The target is thiamine phosphate synthase from Crocinitomix, and the binder is a minibinder of 68 residues.

Target sequence, possibly one domain of the protein: MLKILFTYPEALPHETGLVNNLMEEDWDFLHVRKPDYSKEEMINFLELIPDYHYKVVLHSHYELIREFDLAGINLNRKGMSGLTTADELTSACDVRELTLIDREVKVYGKKPDLVTYSAHGFSEIQNLNFDTDYVFLSPIFDSISKVGYASAFSDAEILSAFLKGTKVKVIALGGIDNTKIPICKSLGFDGYAMLGDIWRKYFTFVETIQ

Starting binder sequence: MASERSRRRMEEAREVFRPFYDEALATLKALRREHGETPRVRESFDMLRRMRRGSFGHTRELDERIAQ

Computed backbone of the complex, before any changes:
């Protein structure tokens, strides 16, 4: 199974130091998702993890793929509205940030090593009009601390049937800890992603030592 | 390819991180001595093992220090 690490979504002290140490483990890719980062904040973050650029997948500031030799990009439903299709290009010299030609996504005319997608339902995955290396399906487990909110994927038989029937590589995201890894494998996931469990453990650790 | 700016920022971050890491190890050993191997202490040592290479560069050395 693919093993994916997510960054913390907000600015976090010592995060790049921890990421450098964590990435010495056998993580396949690092997904850098920082919704509120400026381009300059993202550049500063990337400059502090220089040994791992070849494993980095960006969720924003896709122009930085060219500057840092990063692994690729992640799209979601909102990001898909920024895709320019072949019919919308005006000339051979028309180079856009994101283009879609014959199911192939390019960033400023260059195909990244990885194109990934963040999905929240089966139909999103089934209806993708571009090729992906893998997709996230989230939230899988009860990781959302919202009163009265249930997981959209609580029926394990339906989830497993989808995963075993699709040709798309699907990565489990949301509520993943070490106890969930065998469950993800038996359901038919191609990998798992860790975000909340790692960063919650980090915060507990910081509290314990202070 | 790392830039001079990147290399300098890495060095600065390492100088801040190393004392934090070493103090964390000493504190966890004291807590283990006082309260034993509680779930919280165990989980905190697991987190420290995940951070091990940033301070000492090799898993064997850190595991030996934790075992003391």
């Amino acid at each position: 199974m693919l093993k994916i690490l997510f960054t913390y979504p907000e600015a976090l002290p010592h995060e790049t130091g921890l990421v450098n140490n964590l990435m010495e483990e056998d993580w396949d890719f690092l997904h850098v998702r920082k919704p509120d980062y400026s381009k300059e904040e993202m550049i500063n973050f990337l400059e502090l993890i220089p040994d791992y650029h070849y494993k980095v997948v960006l969720h924003s500031h896709y122009e930085l793929i060219r500057e840092f030799d990063l692994a690729g990009i992640n799209l979601n439903r909102k990001g898909m509205s920024g895709l320019t299709t072949a019919d919308e290009l005006t000339s051979a010299c028309d180079v856009r940030e994101l283009t879609l030609i014959d199911r192939e996504v390019k960033v400023y005319g260059k195909k990244p090593d990885l194109v990934t997608y963040s999905a929240h339902g089966f139909s999103e995955i089934q209806n993708l009009n571009f090729d992906t290396d893998y997709v996230f399906l989230s939230p899988i487990f009860d990781s959302i601390s919202k009163v009265g909110y249930a997981s959209a994927f609580s029926d394990a038989e339906i989830l497993s049937a989808f995963l075993k029937g699709t040709k798309v590589k699907v990565i489990a995201l949301g509520g993943i800890d070490n106890t969930k890894i065998p469950i993800c494998k038996s359901l038919g996931f191609d990998g798992y992603a860790m975000l909340g469990d790692i960063w919650r453990k980090y915060f507990t650790f910081v509290e314990t030592i202070q | 390819m790392a830039s001079e700016r990147s290399r300098r920022r890495m060095e600065e971050a390492r100088e801040v991180f190393r004392p934090f890491y070493d103090e964390a190890l000493a504190t966890l050993k004291a807590l283990r001595r006082e309260h034993g191997e509680t779930p919280r202490v165990r989980e905190s040592f697991d987190m420290l093992r995940r951070m091990r290479r940033g301070s000492f560069g090799h898993t064997r050395e850190l595991d030996e220090r934790i075992a003391q």

Nothing here is measured in a lab: the structures are computed, and each effect is called from how a structure prediction model rates the interface.

## Variant 1: S44N

The first variant carries one replacement, S44N, in the binder's second helix. Its predicted affinity is lower than that of the starting design, which is the running best at this point and remains so.

In the starting design, S44 is a small side chain at the edge of the contact, only just reaching the target's F205 and T208. With N44, the model doesn't settle on a placement it trusts, so there are no new contacts worth reading. Asparagine is larger than serine and still polar, and the extra bulk may be unwelcome where the helix runs close to the target. That is an inference, since the model gives no reliable picture of the replacement.

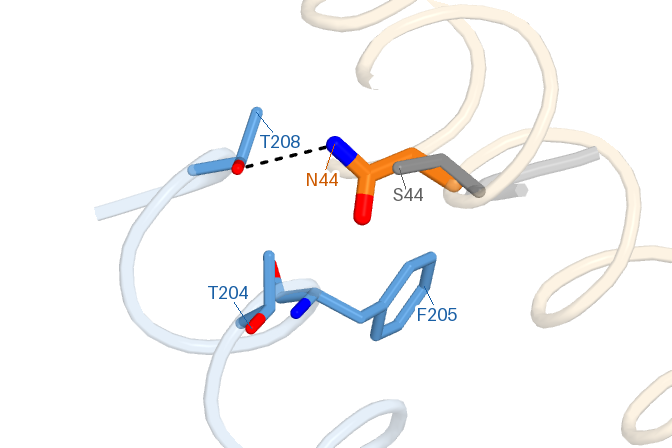
S44N in close-up, with the old side chain in gray, the new one in orange and the target's T204, F205 and T208 in blue. In every panel, a dashed line is a polar contact in that particular model; the discussion ignores those that don't recur across predictions.

## Variant 2: S44M

The same position now receives a long, greasy side chain: S44M, again on the starting design. The modelled interface deteriorates badly, and the starting design is still the running best.

Serine's light contact with the target's F205 and T208 is again the point of comparison, and again the replacement comes without a trustworthy placement. One might expect methionine to do well beside a phenylalanine. Size is what methionine and asparagine have in common here, as both are larger than serine, so limited room is the simplest reading that fits both variants.

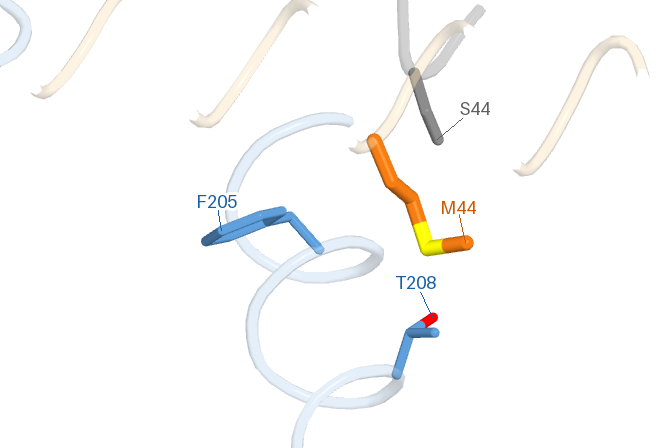
S44M in close-up, with the target's F205 and T208.

## Variant 3: R53K

This replacement, R53K, sits near the end of helix 2 and swaps one positively charged side chain for another. It is expected to be a much stronger binder, and it becomes the running best.

In the starting design, R53 forms a salt bridge, a pairing of opposite charges, with the target's E24. K53 keeps that salt bridge, so the charge pairing itself isn't what changes. The differences appear next door. The binder's R50 now lies against L18 and N21 of the target, and the backbone of the binder's G54 gains a hydrogen bond to N20. Perhaps the slimmer lysine lets this end of the helix settle more closely, though the contacts show only that the neighbors gain, not why.

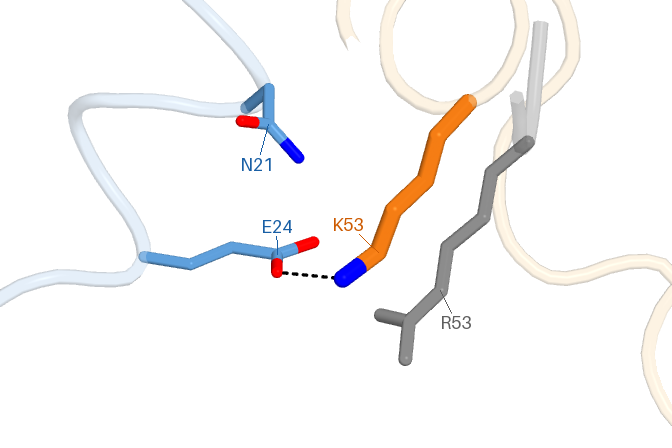
R53K in close-up, with the old binder laid onto the new pose and the target's N21 and E24 shown.

## Variant 4: S44N

S44N returns, this time on the background that contains K53. It is expected to hurt binding, and by a wide margin, so the running best stays with S44.

Now the model does place the side chain, and taken alone N44 looks productive: it rests against the target's F205 and T208 and makes a hydrogen bond to T208. The cost falls on its neighbors. The binder's L31 loses its contact with T208, while R40 loses both its contact with T204 and its salt bridge with E207. The larger side chain probably claims space its neighbors were using. It is a useful lesson in reading interfaces: a residue can gain contacts of its own while the interface around it loses more.

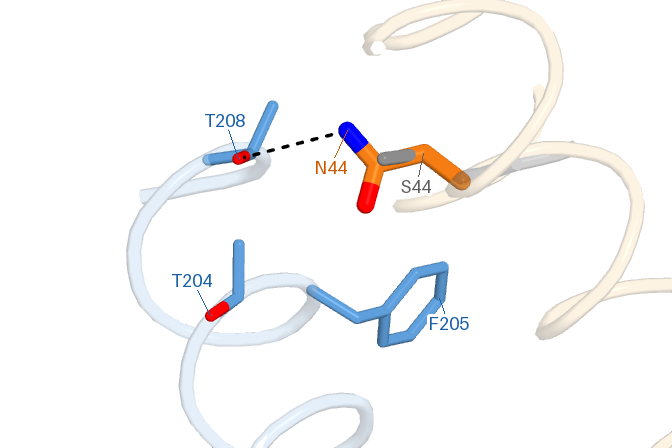
S44N on the K53 background, with the old binder laid onto the new pose and the target's T204, F205 and T208 shown.

## Variant 5: F17W

We move to helix 1, where F17W exchanges one aromatic side chain for a larger one. Predicted affinity is much lower, and the running best is unchanged.

F17 sits against the target's H14. W17 keeps that contact and adds G17 of the target, and in helix 2 the binder's M51 gains L18 and a backbone hydrogen bond to N21. Against this, the binder's S6 gives up its contact with E47, including a hydrogen bond to that residue's backbone, and R50 comes away from L18. Tryptophan's extra bulk may push the helix slightly out of register with the target, so that contacts some distance away pay for the local gain.

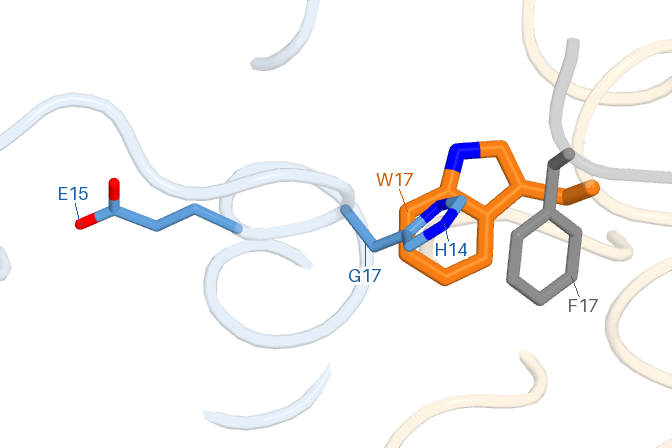
F17W in close-up, with the target's H14, E15 and G17.

## Variant 6: F20T

One turn further along helix 1, F20T replaces an aromatic side chain with a small one that carries a hydroxyl. The variant is expected to be a far weaker binder, and F20 stays in the running best.

F20 touches three target residues, H14, F205 and I209, which form a largely greasy patch. T20 holds on to none of them. The whole binder also shifts in the model: F17 moves onto Y202 and R50 onto L22, while R5 and S6 lose their contacts with E47. Threonine is too small and too polar to replace what the phenylalanine ring fills, which plausibly explains the loss. Because the pose moves, though, the other changes can't be tied to this one contact.

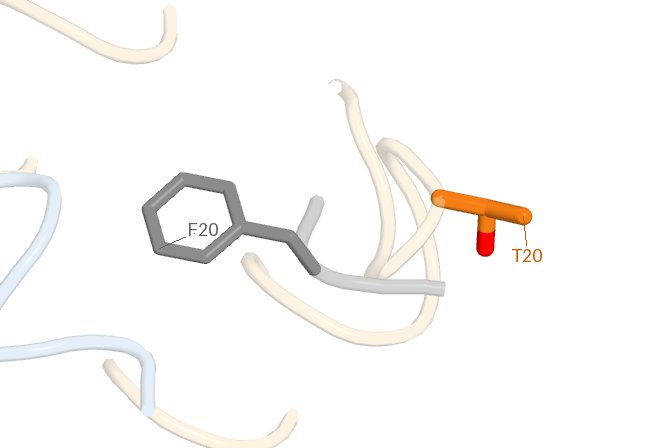
F20T in close-up, with the old binder laid onto the new pose and no target residue close enough to be drawn.

## Variant 7: F20Y

The same position is tried with its closest aromatic relative, F20Y, which keeps the ring and adds a hydroxyl. The modelled interface again deteriorates severely, and the running best keeps phenylalanine.

Y20 has no lasting contact with the target, so H14, F205 and I209 are all lost once more, and the binder shifts again. In the new pose, R14 of the binder reaches N20 and forms a salt bridge with E24, and S6 lies against P50. Meanwhile R5 leaves E47, R9 leaves N44 and M10 leaves L48. An aromatic ring alone is evidently not enough for the model. Threonine and tyrosine both bring a hydroxyl group to a greasy patch, and that polarity may be part of the problem.

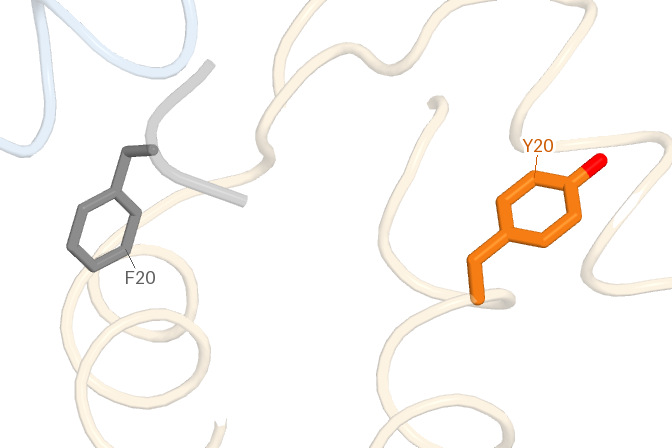
F20Y in close-up, with the old binder laid onto the new pose and no target residue close enough to be drawn.

## Variant 8: S44M

S44M comes back on the K53 background. It is expected to hurt a great deal, just as it does on the starting design, and the running best holds.

S44 makes its usual slight contact with the target's F205 and T208, and M44 once more has no placement that the model stands behind. The change of background does not rescue methionine, which fits the idea that this spot has little room for a longer side chain.

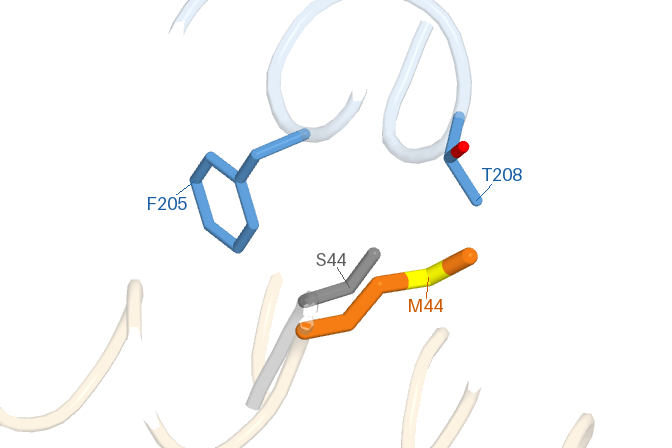
S44M on the K53 background, with the target's F205 and T208.

## Variant 9: A24R

In the middle of helix 1, A24R puts a long, charged side chain where there was a very small one. Predicted affinity drops sharply, and A24 is retained.

A24 fits against the target's I209. R24 still touches I209 and also reaches F205, and the binder's S44 gains a hydrogen bond to T208. What disappears is the contact between the binder's F20 and I209. An arginine crowding a greasy neighborhood, with no acidic partner among its contacts, is a likely reason for the poor result.

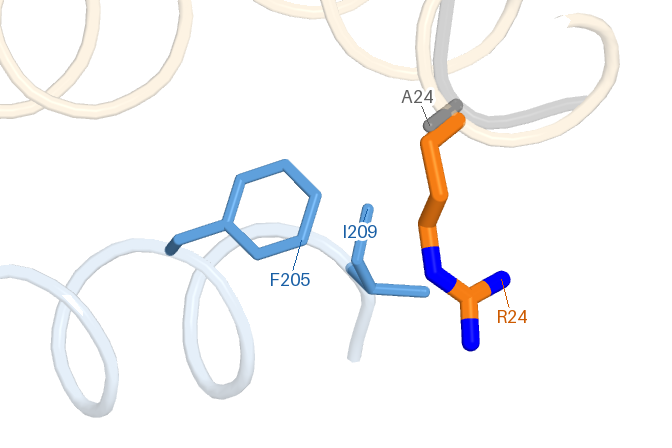
A24R in close-up, with the target's F205 and I209.

## Variant 10: G54T

G54T gives a side chain to a glycine at the end of helix 2. Here the predicted affinity is lower, and the running best does not change.

G54 contributes through its backbone, which hydrogen-bonds to the target's N20. T54 makes more contacts of its own: it lies against G17, hydrogen-bonds to that residue's backbone, and forms another hydrogen bond to N21. Yet the pose shifts. S6 picks up a hydrogen bond to D51, and R9 and M10 find P50 and N20, but R5 loses its salt bridge with E47 and S6 its hydrogen bond to the E47 backbone. Glycine probably allows a close approach that any side chain would disturb.

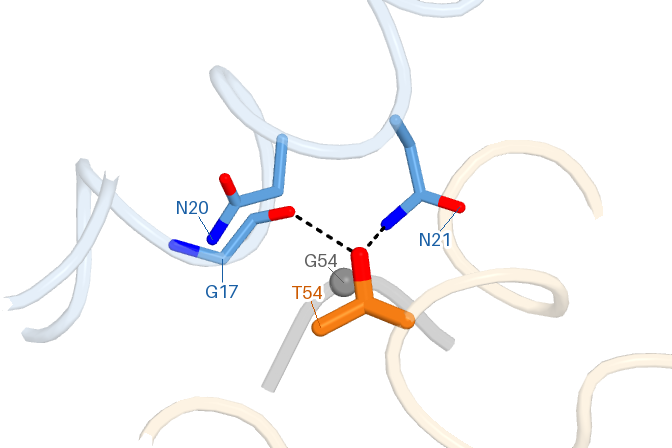
G54T in close-up, with the target's G17, N20 and N21.

## Variant 11: H58N

H58N lies in the loop after helix 2, away from the target. It is nevertheless expected to be a much weaker binder, so H58 stays.

Neither H58 nor N58 has a steady contact with the target. Elsewhere, K53 moves up against E24, while L31 loses T208 and R50 loses both L18 and N21. Those losses agree with the outcome, but nothing in the contacts shows how a loop residue would cause them.

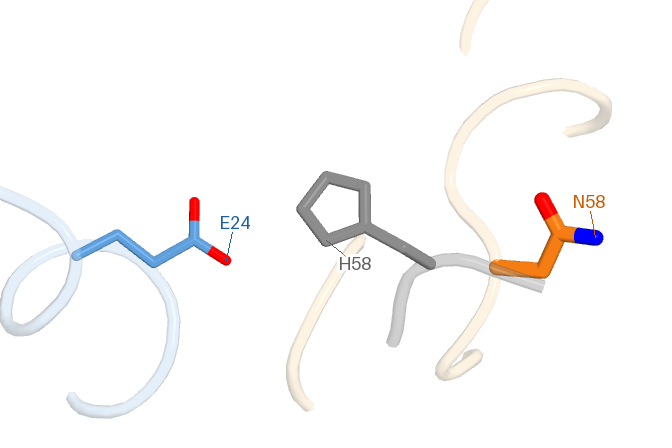
H58N in close-up, with the target's E24.

## Variant 12: R52W

R52W replaces a charged side chain in helix 2 with a large aromatic one. The modelled interface improves, and this variant, carrying both W52 and K53, is the new running best.

The replaced residue has no steady contact with the target before or after. The gains are elsewhere: A2 reaches F68, S44 hydrogen-bonds to T208, and M51 meets L18. There are losses too, as S6 gives up its hydrogen bond to the E47 backbone and R9 its contact with N44. Any benefit from tryptophan must be indirect, and the contacts do not reveal the route.

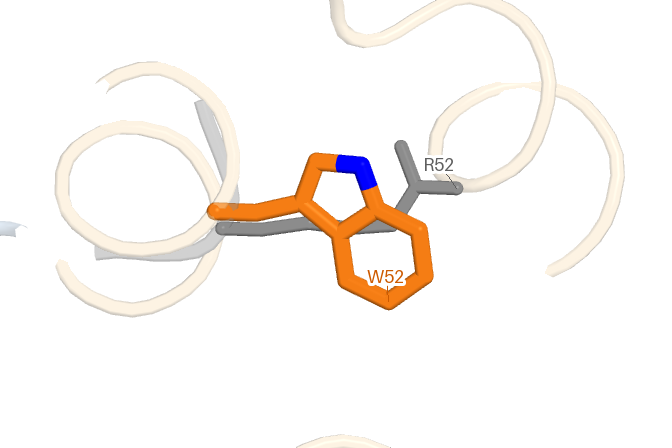
R52W in close-up, with no target residue close enough to be drawn.

## Variant 13: R40Y

At the start of helix 2, R40Y trades a positive charge for an aromatic ring. It is expected to be a far weaker binder, and the running best keeps R40.

R40 forms a salt bridge with the target's E207 and a hydrogen bond to T208. Y40 lies against T204 instead and makes neither, while A13 gains a contact with L48. Tyrosine carries no positive charge to answer the glutamate, which is the natural explanation.

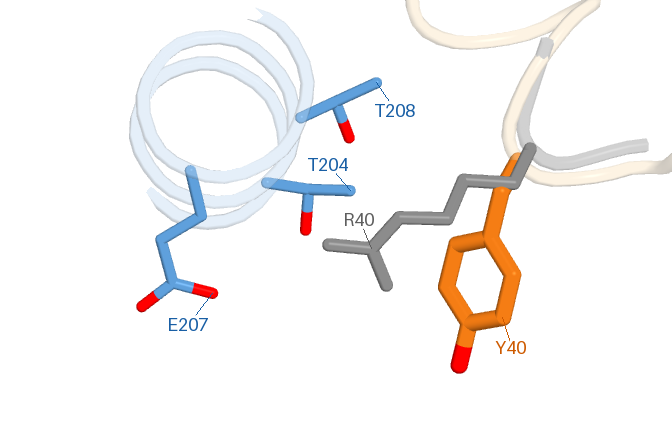
R40Y in close-up, with the target's T204, E207 and T208.

## Variant 14: M47I

M47I, in the middle of helix 2, swaps a long, flexible greasy side chain for a shorter, branched one. Predicted affinity is lower, and M47 remains.

M47 spans four target residues: L18, K201, Y202 and F205. I47 keeps only K201 and F205, and away from the site A2 loses F68. Both side chains are hydrophobic, so reach is the likelier difference.

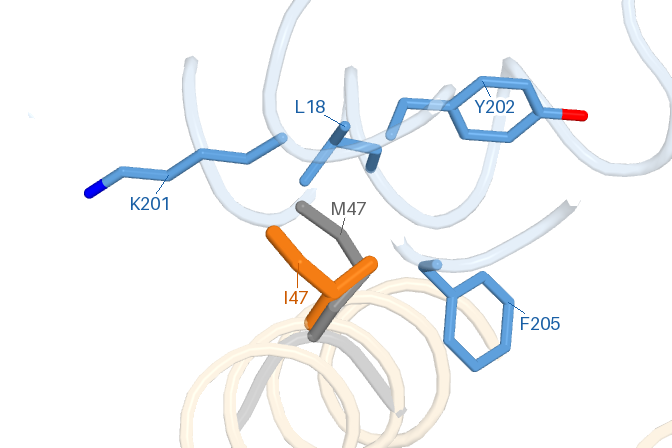
M47I in close-up, with the target's L18, K201, Y202 and F205.

## Variant 15: M51L

One turn along the same helix, M51L is a milder exchange between greasy side chains. Predicted affinity is essentially unchanged, and since the variant offers no advantage, the running best stays with M51.

M51 touches H14, L18, Y202 and F205. L51 keeps all but H14. A13 gains L48, whereas A2 loses F68 and S44 loses T208. Leucine is similar enough in size and greasiness to do most of the same work.

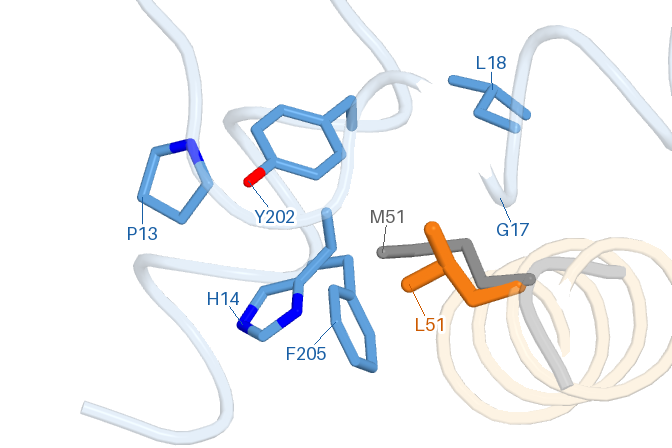
M51L in close-up, with the target's P13, H14, G17, L18, Y202 and F205.

## Variant 16: S55V

S55V, beside G54 at the end of helix 2, replaces a small polar side chain with a small greasy one. It is expected to help, and it becomes the running best.

Both S55 and V55 only graze the target's G17. The one listed gain is distant, with M10 of helix 1 now against P50, so the contacts explain little of the improvement.

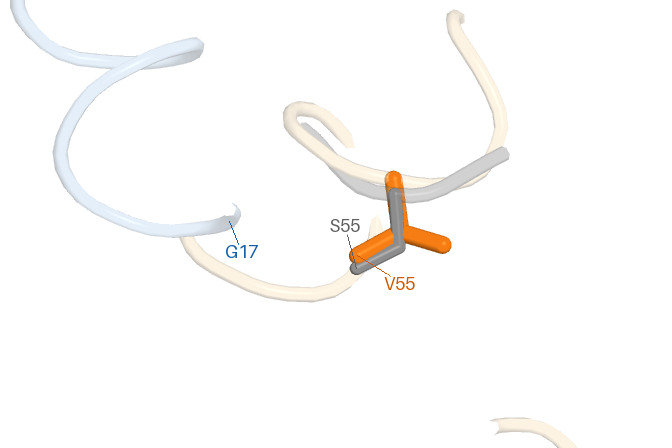
S55V in close-up, with the target's G17.

## What this target wants from a binder

The overall best design carries R53K, R52W and S55V, and its modelled interface is rated far better than that of the starting design.

Final binder sequence: MASERSRRRMEEAREVFRPFYDEALATLKALRREHGETPRVRESFDMLRRMWKGVFGHTRELDERIAQ

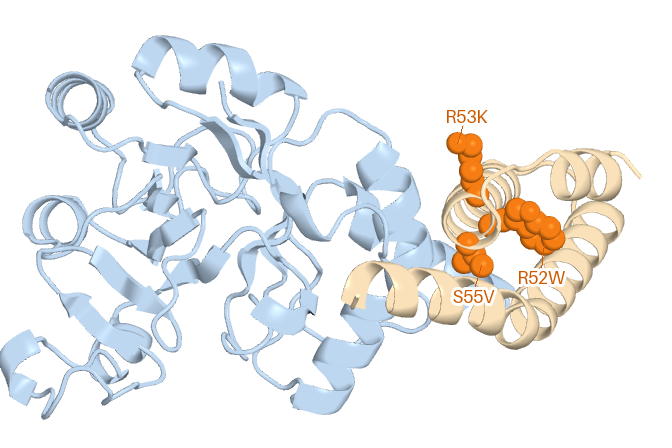
The whole final complex, with the target in pale blue, the binder in pale orange and the side chains that differ from the start as orange spheres.

The predictions favor a greasy center framed by charge. In helix 1, F20 and A24 meet the target's H14 and I209. Position 20 favors phenylalanine over both threonine and tyrosine, and position 24 favors a small side chain over arginine. F17 does better than the larger tryptophan. In helix 2, positions 47 and 51 call for hydrophobic side chains facing L18, Y202 and F205; methionine beats isoleucine at 47, while methionine and leucine are about equal at 51.

Around that center, charges should answer charges. R40 pairs with E207, and losing it is costly in the model. K53 pairs with E24, and lysine is preferred to arginine there. In the final model, R5 and R9 pair with E47 and E43 with R200, although none of these three binder positions is tested by replacement.

Where the helix runs close, small is safer. Position 44 favors serine over asparagine and methionine on both backgrounds tried, and G54 is best left without a side chain, though that rests on one variant whose pose also shifts. The benefits of W52 and V55, and the harm from N58, are predicted without a clear contact to explain them, so they are better treated as observations than as rules.

What to avoid, then, is bulk at 44, polarity at 20, charge at 24 and the loss of charge at 40. It also pays to judge a replacement by the whole interface, because several variants here gain contacts at the changed residue and are still predicted to bind less well.